# Minibinder variants against bacterial small ribosomal subunit protein uS5

The target is small ribosomal subunit protein uS5 from bacteria.

Target sequence: MAAAGGRGGRGGRGRGREEERSPYEEKVVAINRVAKVVKGGRRFSFTALVVVGDGEGTVGVGYGKAKEVPAAIQKGVEEGKKNLFKVPMIQRTIVHEVTARDDAGWVVLKPAAPGTGVIAGGPMRAVLESAGIGDVLAKSMGTANALNVVGATVSALKSLRWPEEVARLRDVELEEILPRKMLENMKAPTDA

Starting binder sequence: DSDLSDEELQALFEAALQFFIDKLKDSDDPHEKKLRKALKKMKGREFDFFDGVEGVRNLLELAFASAYIPGDDPDAEEKYERELERLWREFQSQ

Predicted complex (target, then binder):
Amino acid sequence: MAAAGGRGGRGGRGRGREEERSPYEEKVVAINRVAKVVKGGRRFSFTALVVVGDGEGTVGVGYGKAKEVPAAIQKGVEEGKKNLFKVPMIQRTIVHEVTARDDAGWVVLKPAAPGTGVIAGGPMRAVLESAGIGDVLAKSMGTANALNVVGATVSALKSLRWPEEVARLRDVELEEILPRKMLENMKAPTDA
Amino acid sequence: DSDLSDEELQALFEAALQFFIDKLKDSDDPHEKKLRKALKKMKGREFDFFDGVEGVRNLLELAFASAYIPGDDPDAEEKYERELERLWREFQSQ
């Protein structure tokens, strides 16, 4: 029996509204303890590396610091939301191969065919999946440090350019940039 | 047990959180009260545990540290480590 009609006109301001109004998923990648030398001994702070993303091409990374773990996480979330950027994607993969370095981090990202999945180490995978990338080949060749790996991944994603943007910047036609096989497919006649 | 999936590790973390929150109910110890509050604030958050079960335990240890270390108690680290060890063993034995 369908009783859902009783809820149709209720204004929609329930507790779930905050959860439904936040389009961003939050994933904590790393938490660390940091010691400070202060008057009277040592004081500890905590840092949190947080990835936020909508799973639809928008992702951000934040780095929070606080005296308590939950507060550090929340600050990381807020910083991640301030650092959101769009990732150029076609059919759940990135638009082209890219390499980036960030300090000791070094990553390579390669487009992948539908169905491949996200082939990446944990910290890279958190960023890529949160961005909504469903098919990508990713490799880290530098440090295993999560902060540096995530930073290099973000740098790589930020360096992606739409093919039309590349053509404009080089003052050439799109056909001169795209792989020959892709151009042939786009121009292939349909006559028998 | 490094074979647990991301979903299984997250579930393990949530179960441990709830177990500790329940065990700390009604405590008169100021540190345990603060710990319980911190643990409750971590519920529902998604974490990446690529270090497996050890990663889950390490994250809980950091939450314990945040409840015990701020202050002037020189024995705080021994206290939260002992408390975590006791509660973690009790959780694993159920």

All structures and effects on binding described here are computed predictions, not laboratory measurements.

## Glu46→Val

The first design introduces Glu46→Val into the starting binder, and predicted binding is stronger. Glu46 lies in the binder loop between helices 2 and 3, where it rests against target Lys27 and brings its negative charge close to target Glu25. Valine gives up the Lys27 contact but keeps the backbone hydrogen bond to target Val28. Relief of charge repulsion is a likely reason for the gain, although the binder also shifts, bringing its Pro70 against target Phe44. This design becomes the template, the best design so far, on which further mutations are made.

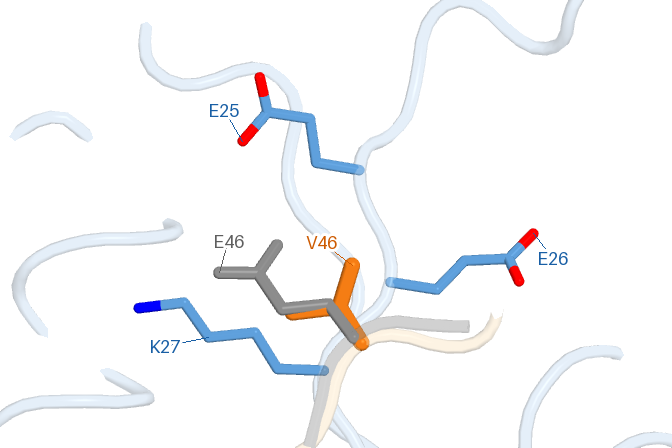
Glu46→Val, with the old side chain in gray, the new one in orange, and target Glu25, Glu26 and Lys27 in blue. Only one of the repeated predictions is pictured each time, with dashes for its possible hydrogen bonds; a bond that most other predictions lack is treated as absent in the text.

## Phe49→Asn

With Phe49→Asn, in the same loop, the modelled interface improves greatly. The phenylalanine has no stable contact with the target, whereas asparagine sits against target Gly122 and Pro123. The binder shifts again: its Asp48 gains a salt bridge to target Lys27 and its Ile69 meets target Phe44, while its Phe50 and Pro70 lose their contacts. The benefit may therefore come from this wider rearrangement as much as from the asparagine itself. Asn49 is carried forward.

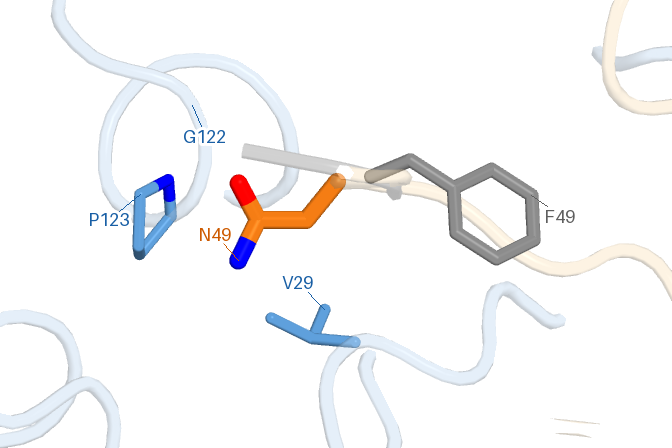
Phe49→Asn, shown with target Val29, Gly122 and Pro123.

## Glu77→Lys

Glu77→Lys is predicted to impair binding severely. In the template, Glu77 on binder helix 4 forms a salt bridge with target Arg33. Lysine puts a positive charge beside that arginine, and the exchange of attraction for repulsion probably accounts for much of the loss. The hydrogen bond from binder Ser66 to the backbone of target Val69 also disappears. The template keeps Glu77.

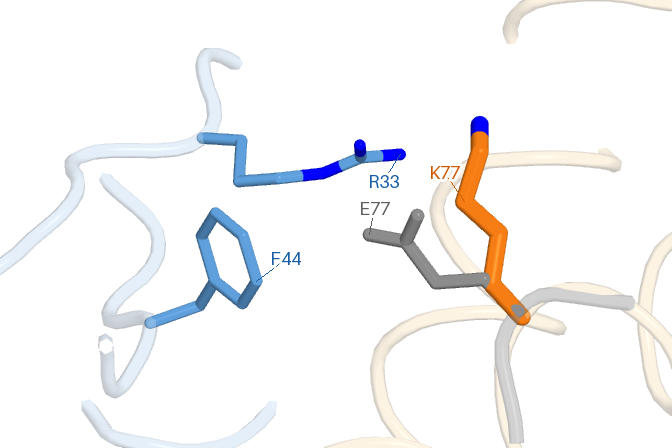
Glu77→Lys, shown with target Arg33 and Phe44.

## Gly44→Leu

The design carrying Gly44→Leu is predicted to bind far worse. Gly44 sits in the binder loop after helix 2 and has no persistent contact with the target. The variant cannot be placed reliably on the target, so contacts do not explain the result. Glycine can adopt backbone angles that are costly for other residues, and the loop may need that freedom, or may lack room for a leucine. Gly44 is retained.

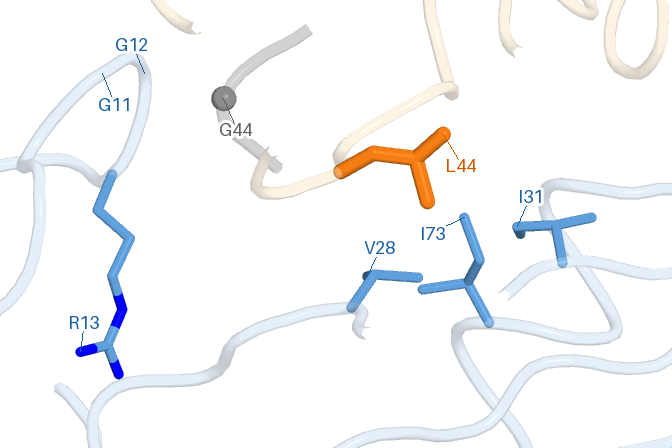
Gly44→Leu, with the variant laid onto the template's pose, shown with target residues including Val28, Ile31 and Ile73.

## Arg45→Asn + Leu62→Arg

The combination Arg45→Asn + Leu62→Arg is computed to be highly unfavorable. In the template, Arg45 of the binder loop forms a salt bridge with target Glu26, lies along target Ile73 and hydrogen bonds to target Gln74. Leu62, on binder helix 3, makes a hydrophobic contact with target Ile31.

No dependable model of the complex emerges for the variant. Asparagine is neutral and probably too short to replace the arginine, while the new Arg62 would bring a charge to a nonpolar surface. Either mutation could be responsible, and neither is kept.

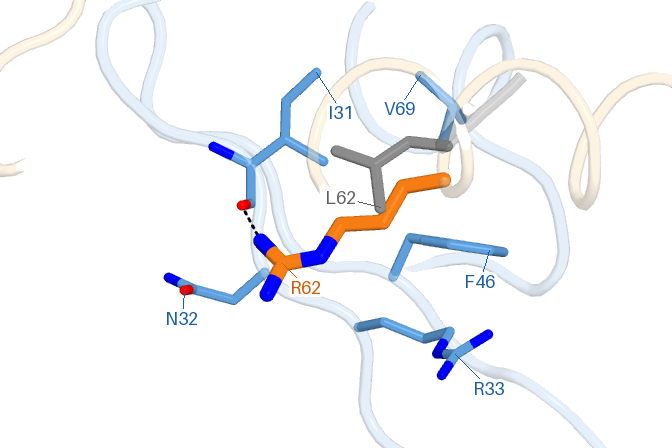
Leu62→Arg, shown with target Ile31, Asn32, Arg33, Phe46 and Val69.

## Ala63→Val + Ile69→Leu

Ala63→Val + Ile69→Leu, both in binder helix 3, is predicted to improve binding. The direct contacts change little: binder Val63 only grazes target Val69, as the alanine does, and binder Leu69 lies against target Arg33 and Phe44, as the isoleucine does. Elsewhere, binder Met42 gains contacts with target Pro70 and Ile73, and binder Asp48 reaches target Ala126. These additions suggest a closer overall fit, but the gain cannot be assigned to either mutation alone. Both enter the template.

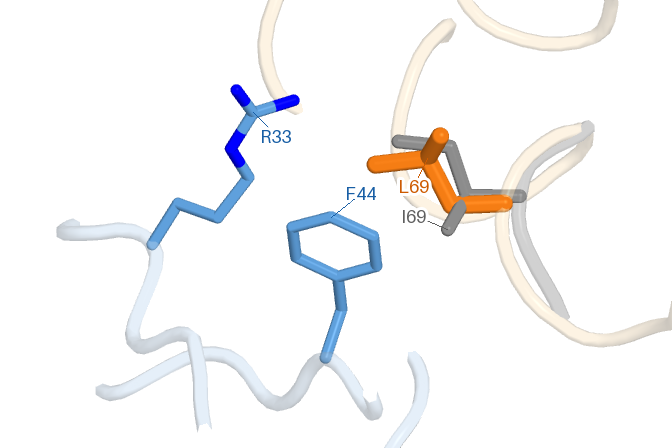
Ile69→Leu, shown with target Arg33 and Phe44.

## Ser66→Ala

After Ser66→Ala, the modelled interface deteriorates sharply. Ser66, on binder helix 3, nestles among target Phe46, Glu68 and Val69 and forms a hydrogen bond to the backbone of that valine. Alanine retains only the Phe46 contact. Binder Val63 now meets target Val69, but binder Ala65 loses target Phe46, and the salt bridge from binder Asp48 to target Lys27 breaks. Serine and alanine differ only by a hydroxyl group, which suggests that the hydrogen bond is important in seating this helix. The template keeps Ser66.

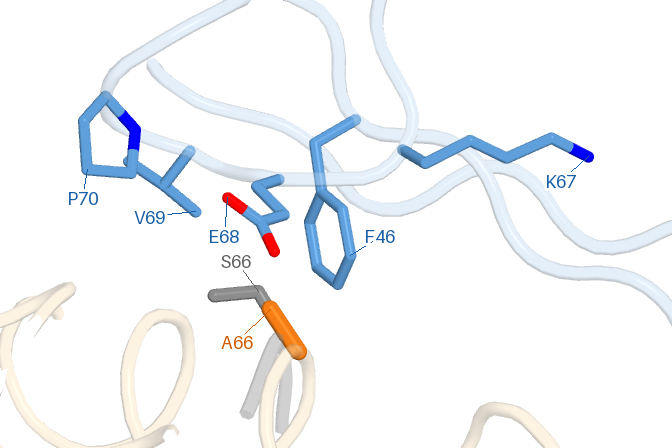
Ser66→Ala, shown with target Phe46, Lys67, Glu68, Val69 and Pro70.

## Tyr80→Phe

Tyr80→Phe leaves predicted binding essentially unchanged. Tyr80, on binder helix 4, hydrogen bonds to target Arg33, whereas phenylalanine lacks the hydroxyl and only brushes the arginine. This hydrogen bond appears to contribute little, perhaps because Arg33 still has binder Glu77 as a partner. The same chemical deletion can thus have very different predicted costs, as binder positions 66 and 80 illustrate. The template is unchanged.

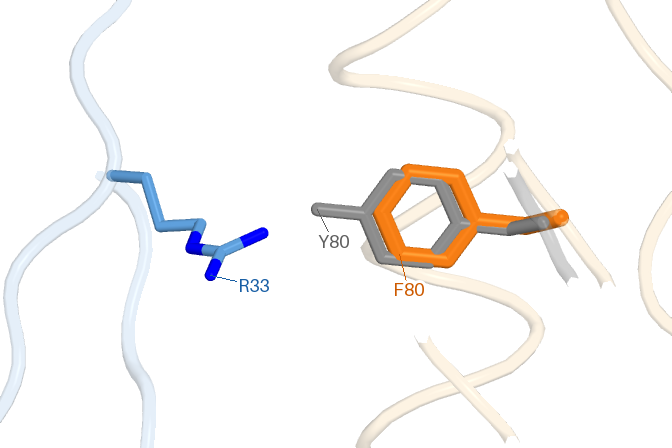
Tyr80→Phe, shown with target Arg33.

## Glu77→Arg

Predicted binding is weaker with Glu77→Arg. The salt bridge to target Arg33 is lost, and the new arginine finds no lasting contact with the target. Binder Asp48 also loses its salt bridge to target Lys27. Both positive residues tried at binder position 77 remove the pairing with Arg33 and both are computed to be unfavorable, which points to the negative charge as the useful feature. Glu77 stays in the template.

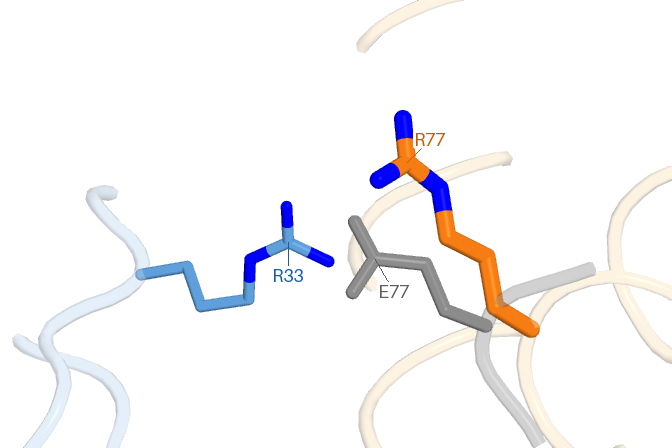
Glu77→Arg, shown with target Arg33.

## Arg45→Glu

The Arg45→Glu design is predicted to bind much worse. Glutamate still touches target Ile73, but the hydrogen bond to target Gln74 is gone, and the salt bridge to target Glu26 gives way to a close approach of negative charges. A new contact between binder Phe47 and target Ile31 does not make up the difference. This design isolates binder position 45 and suggests that nonpolar contact is not enough there without suitable charge and hydrogen bonding. Arg45 is retained.

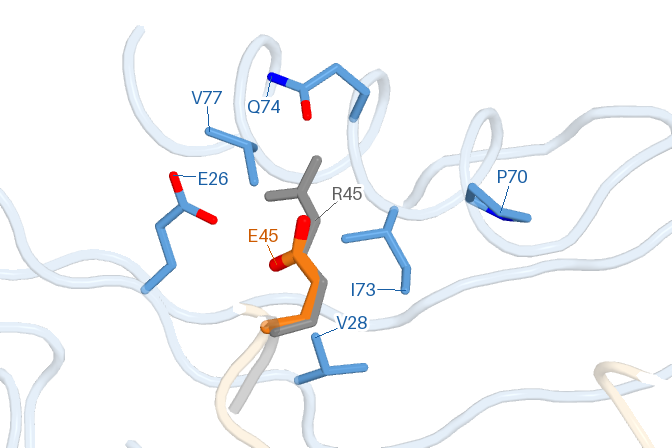
Arg45→Glu, shown with target residues including Glu26, Ile73 and Gln74.

## Phe47→Asn

Phe47→Asn is computed to be strongly unfavorable. The ring of binder Phe47 covers a hydrophobic patch formed by target Val28 and Ile73, whereas asparagine contacts target Lys27 instead. Its neighbors in the loop are also affected: binder Val46 and Asp48 lose their backbone hydrogen bonds to target Val28, and Asp48 loses its salt bridge to Lys27. The phenylalanine probably acts as an anchor that holds the loop in register with the target strand, a role for which a small polar side chain is poorly suited. The mutation is not kept.

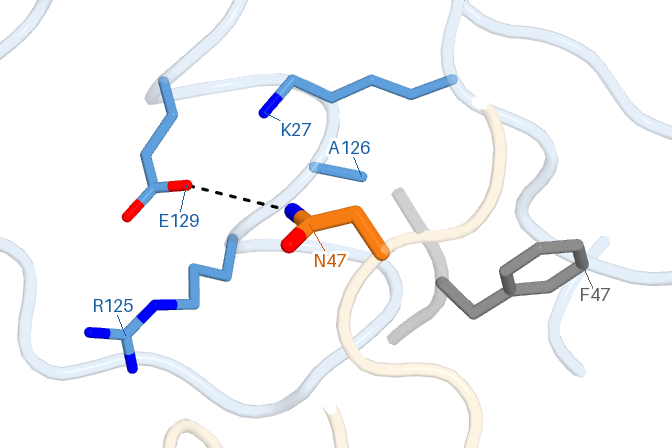
Phe47→Asn, with the old binder laid onto the new pose, shown with target Lys27, Arg125, Ala126 and Glu129.

## Asp48→Pro

The design carrying Asp48→Pro is predicted to bind better. On the target, Asp48 forms a salt bridge with Lys27 and a backbone hydrogen bond with Val28, touches Ala126, and lies near the like charge of Glu129. Proline simply rests against Lys27. Other contacts lapse too: binder Asp6 with target Arg125, binder Phe47 with target Ile73, and binder Asn49 with target Pro123.

These losses do not explain an improvement. Proline restricts the backbone and may hold the loop near its bound shape, and it also removes the possible repulsion from target Glu129, but both explanations are inferences. Pro48 joins the template.

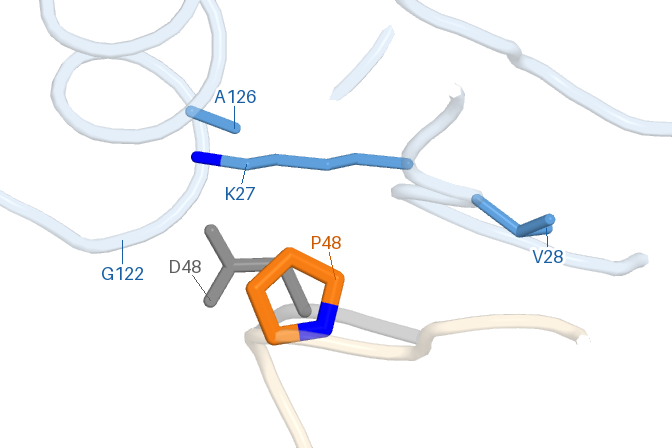
Asp48→Pro, shown with target Lys27, Val28, Gly122 and Ala126.

## Ala38→Leu + Leu59→Met

Ala38→Leu + Leu59→Met is computed to be roughly neutral. Ala38, on binder helix 2, scarcely reaches target Pro70, while the longer leucine contacts both Pro70 and target Glu68. On binder helix 3, Met59 takes over the leucine's contact with target Ile31, and binder Leu69 picks up a contact with target Arg33. The extra contact brings no net predicted benefit, although opposing effects of the two mutations cannot be excluded. Neither is carried forward.

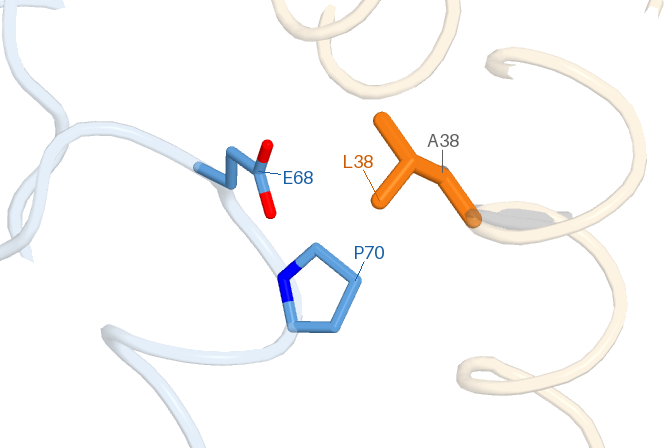
Ala38→Leu, shown with target Glu68 and Pro70.

## Asn49→Phe

With Asn49→Phe, which restores the starting residue, predicted binding stays about the same. Asn49 touches only target Gly122 in this template, while phenylalanine lies against target Val29, Gly122 and Pro123. Binder Leu69 again gains a contact with target Arg33.

The large advantage of asparagine in the earlier template is therefore absent here. Binder positions 48, 63 and 69 differ between the two templates, and the ring now finds a surface that it does not engage in the earlier one. The preference at position 49 seems to depend on how the surrounding loop sits. The template keeps Asn49.

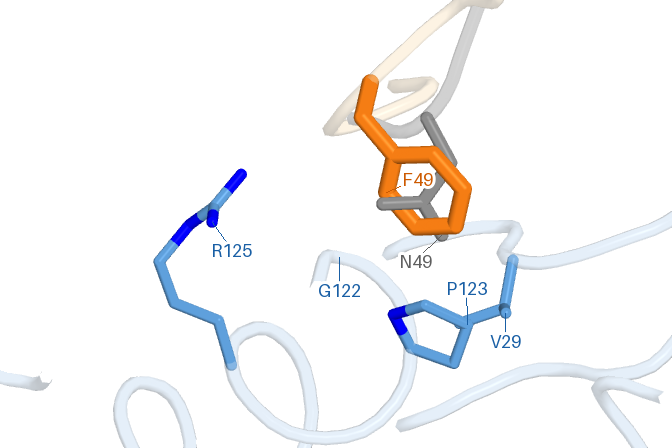
Asn49→Phe, shown with target Val29, Gly122, Pro123 and Arg125.

## Tyr80→Phe on the Pro48 template

When Tyr80→Phe is made in the template containing Pro48, the modelled interface neither improves nor deteriorates appreciably. The hydrogen bond to target Arg33 is again reduced to a glancing contact, and binder Leu69 gains a contact with that arginine. Agreement across two templates supports the view that the tyrosine hydroxyl is dispensable. Tyr80 remains in place.

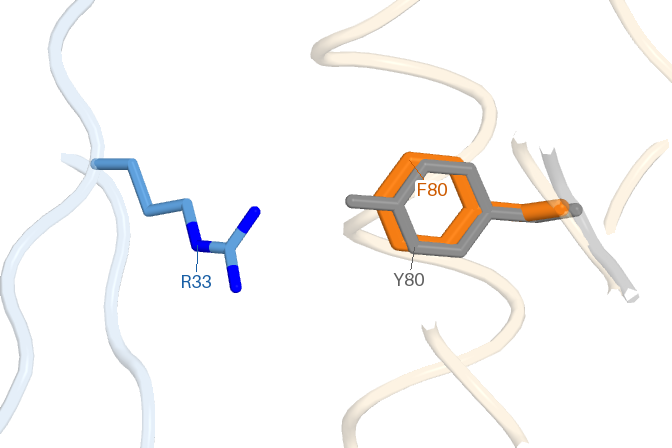
Tyr80→Phe in the Pro48 template, shown with target Arg33.

## Met42→Leu + Val63→Ile

Met42→Leu + Val63→Ile has little effect on predicted binding. Met42, on binder helix 2, spans target Val69, Pro70 and Ile73, and leucine keeps all of these except Ile73. Binder Val63 sits against target Val69 in this template, whereas isoleucine only skims it. Meanwhile, binder Phe47 regains target Ile73, and binder Asn49 forms a hydrogen bond to the backbone of target Val29. The gains and losses plausibly balance, and neither mutation is adopted.

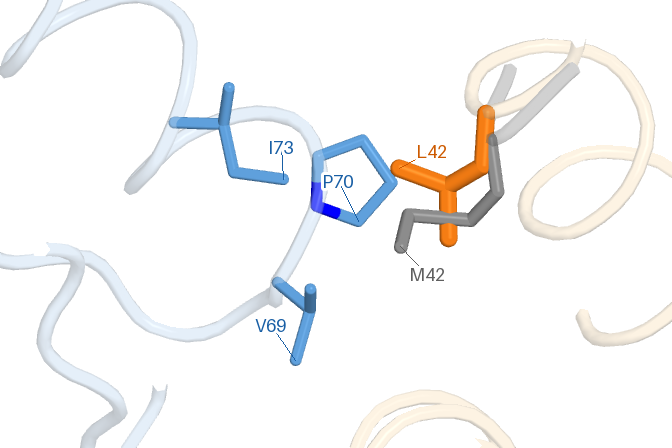
Met42→Leu, shown with target Val69, Pro70 and Ile73.

## The resulting design

The best design overall carries Glu46→Val + Asp48→Pro + Phe49→Asn + Ala63→Val + Ile69→Leu. It is predicted to bind far better than the starting binder, and its interface is modelled with confidence.

Final binder sequence: DSDLSDEELQALFEAALQFFIDKLKDSDDPHEKKLRKALKKMKGRVFPNFDGVEGVRNLLELVFASAYLPGDDPDAEEKYERELERLWREFQSQ

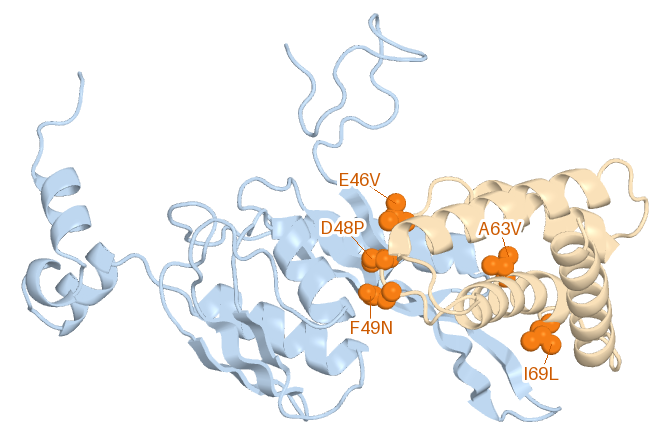
The whole final complex, with the target in pale blue, the binder in pale orange, and side chains that differ from the start as orange spheres.

## What the predictions favor against uS5

The predictions favor a binder loop that runs along the target strand at Val28 and hydrogen bonds to its backbone. In that loop, binder position 45 is best served by arginine, which reaches target Glu26, Ile73 and Gln74, and position 47 by a hydrophobic ring against target Val28. Valine at binder position 46 and proline at 48 are preferred to acidic residues, which lie near target Glu25 and Glu129. Binder position 49 accepts asparagine or phenylalanine in the final template.

On the binder helices, the predictions favor serine at 66, bonded to the backbone of target Val69, and a negative charge at 77, opposite target Arg33. Nonpolar side chains at binder positions 42, 59, 62, 63 and 69 cover target Ile31, Phe44, Val69, Pro70 and Ile73. The conservative exchanges tried among them are tolerated or, for Val63 with Leu69, favorable, and binder position 80 takes tyrosine or phenylalanine.

The binder changes to avoid, according to the predictions, are charge reversal at 45 or 77, loss of the Ser66 hydroxyl, a small polar residue at 47, a bulky replacement for Gly44, and the combination Arg45→Asn + Leu62→Arg.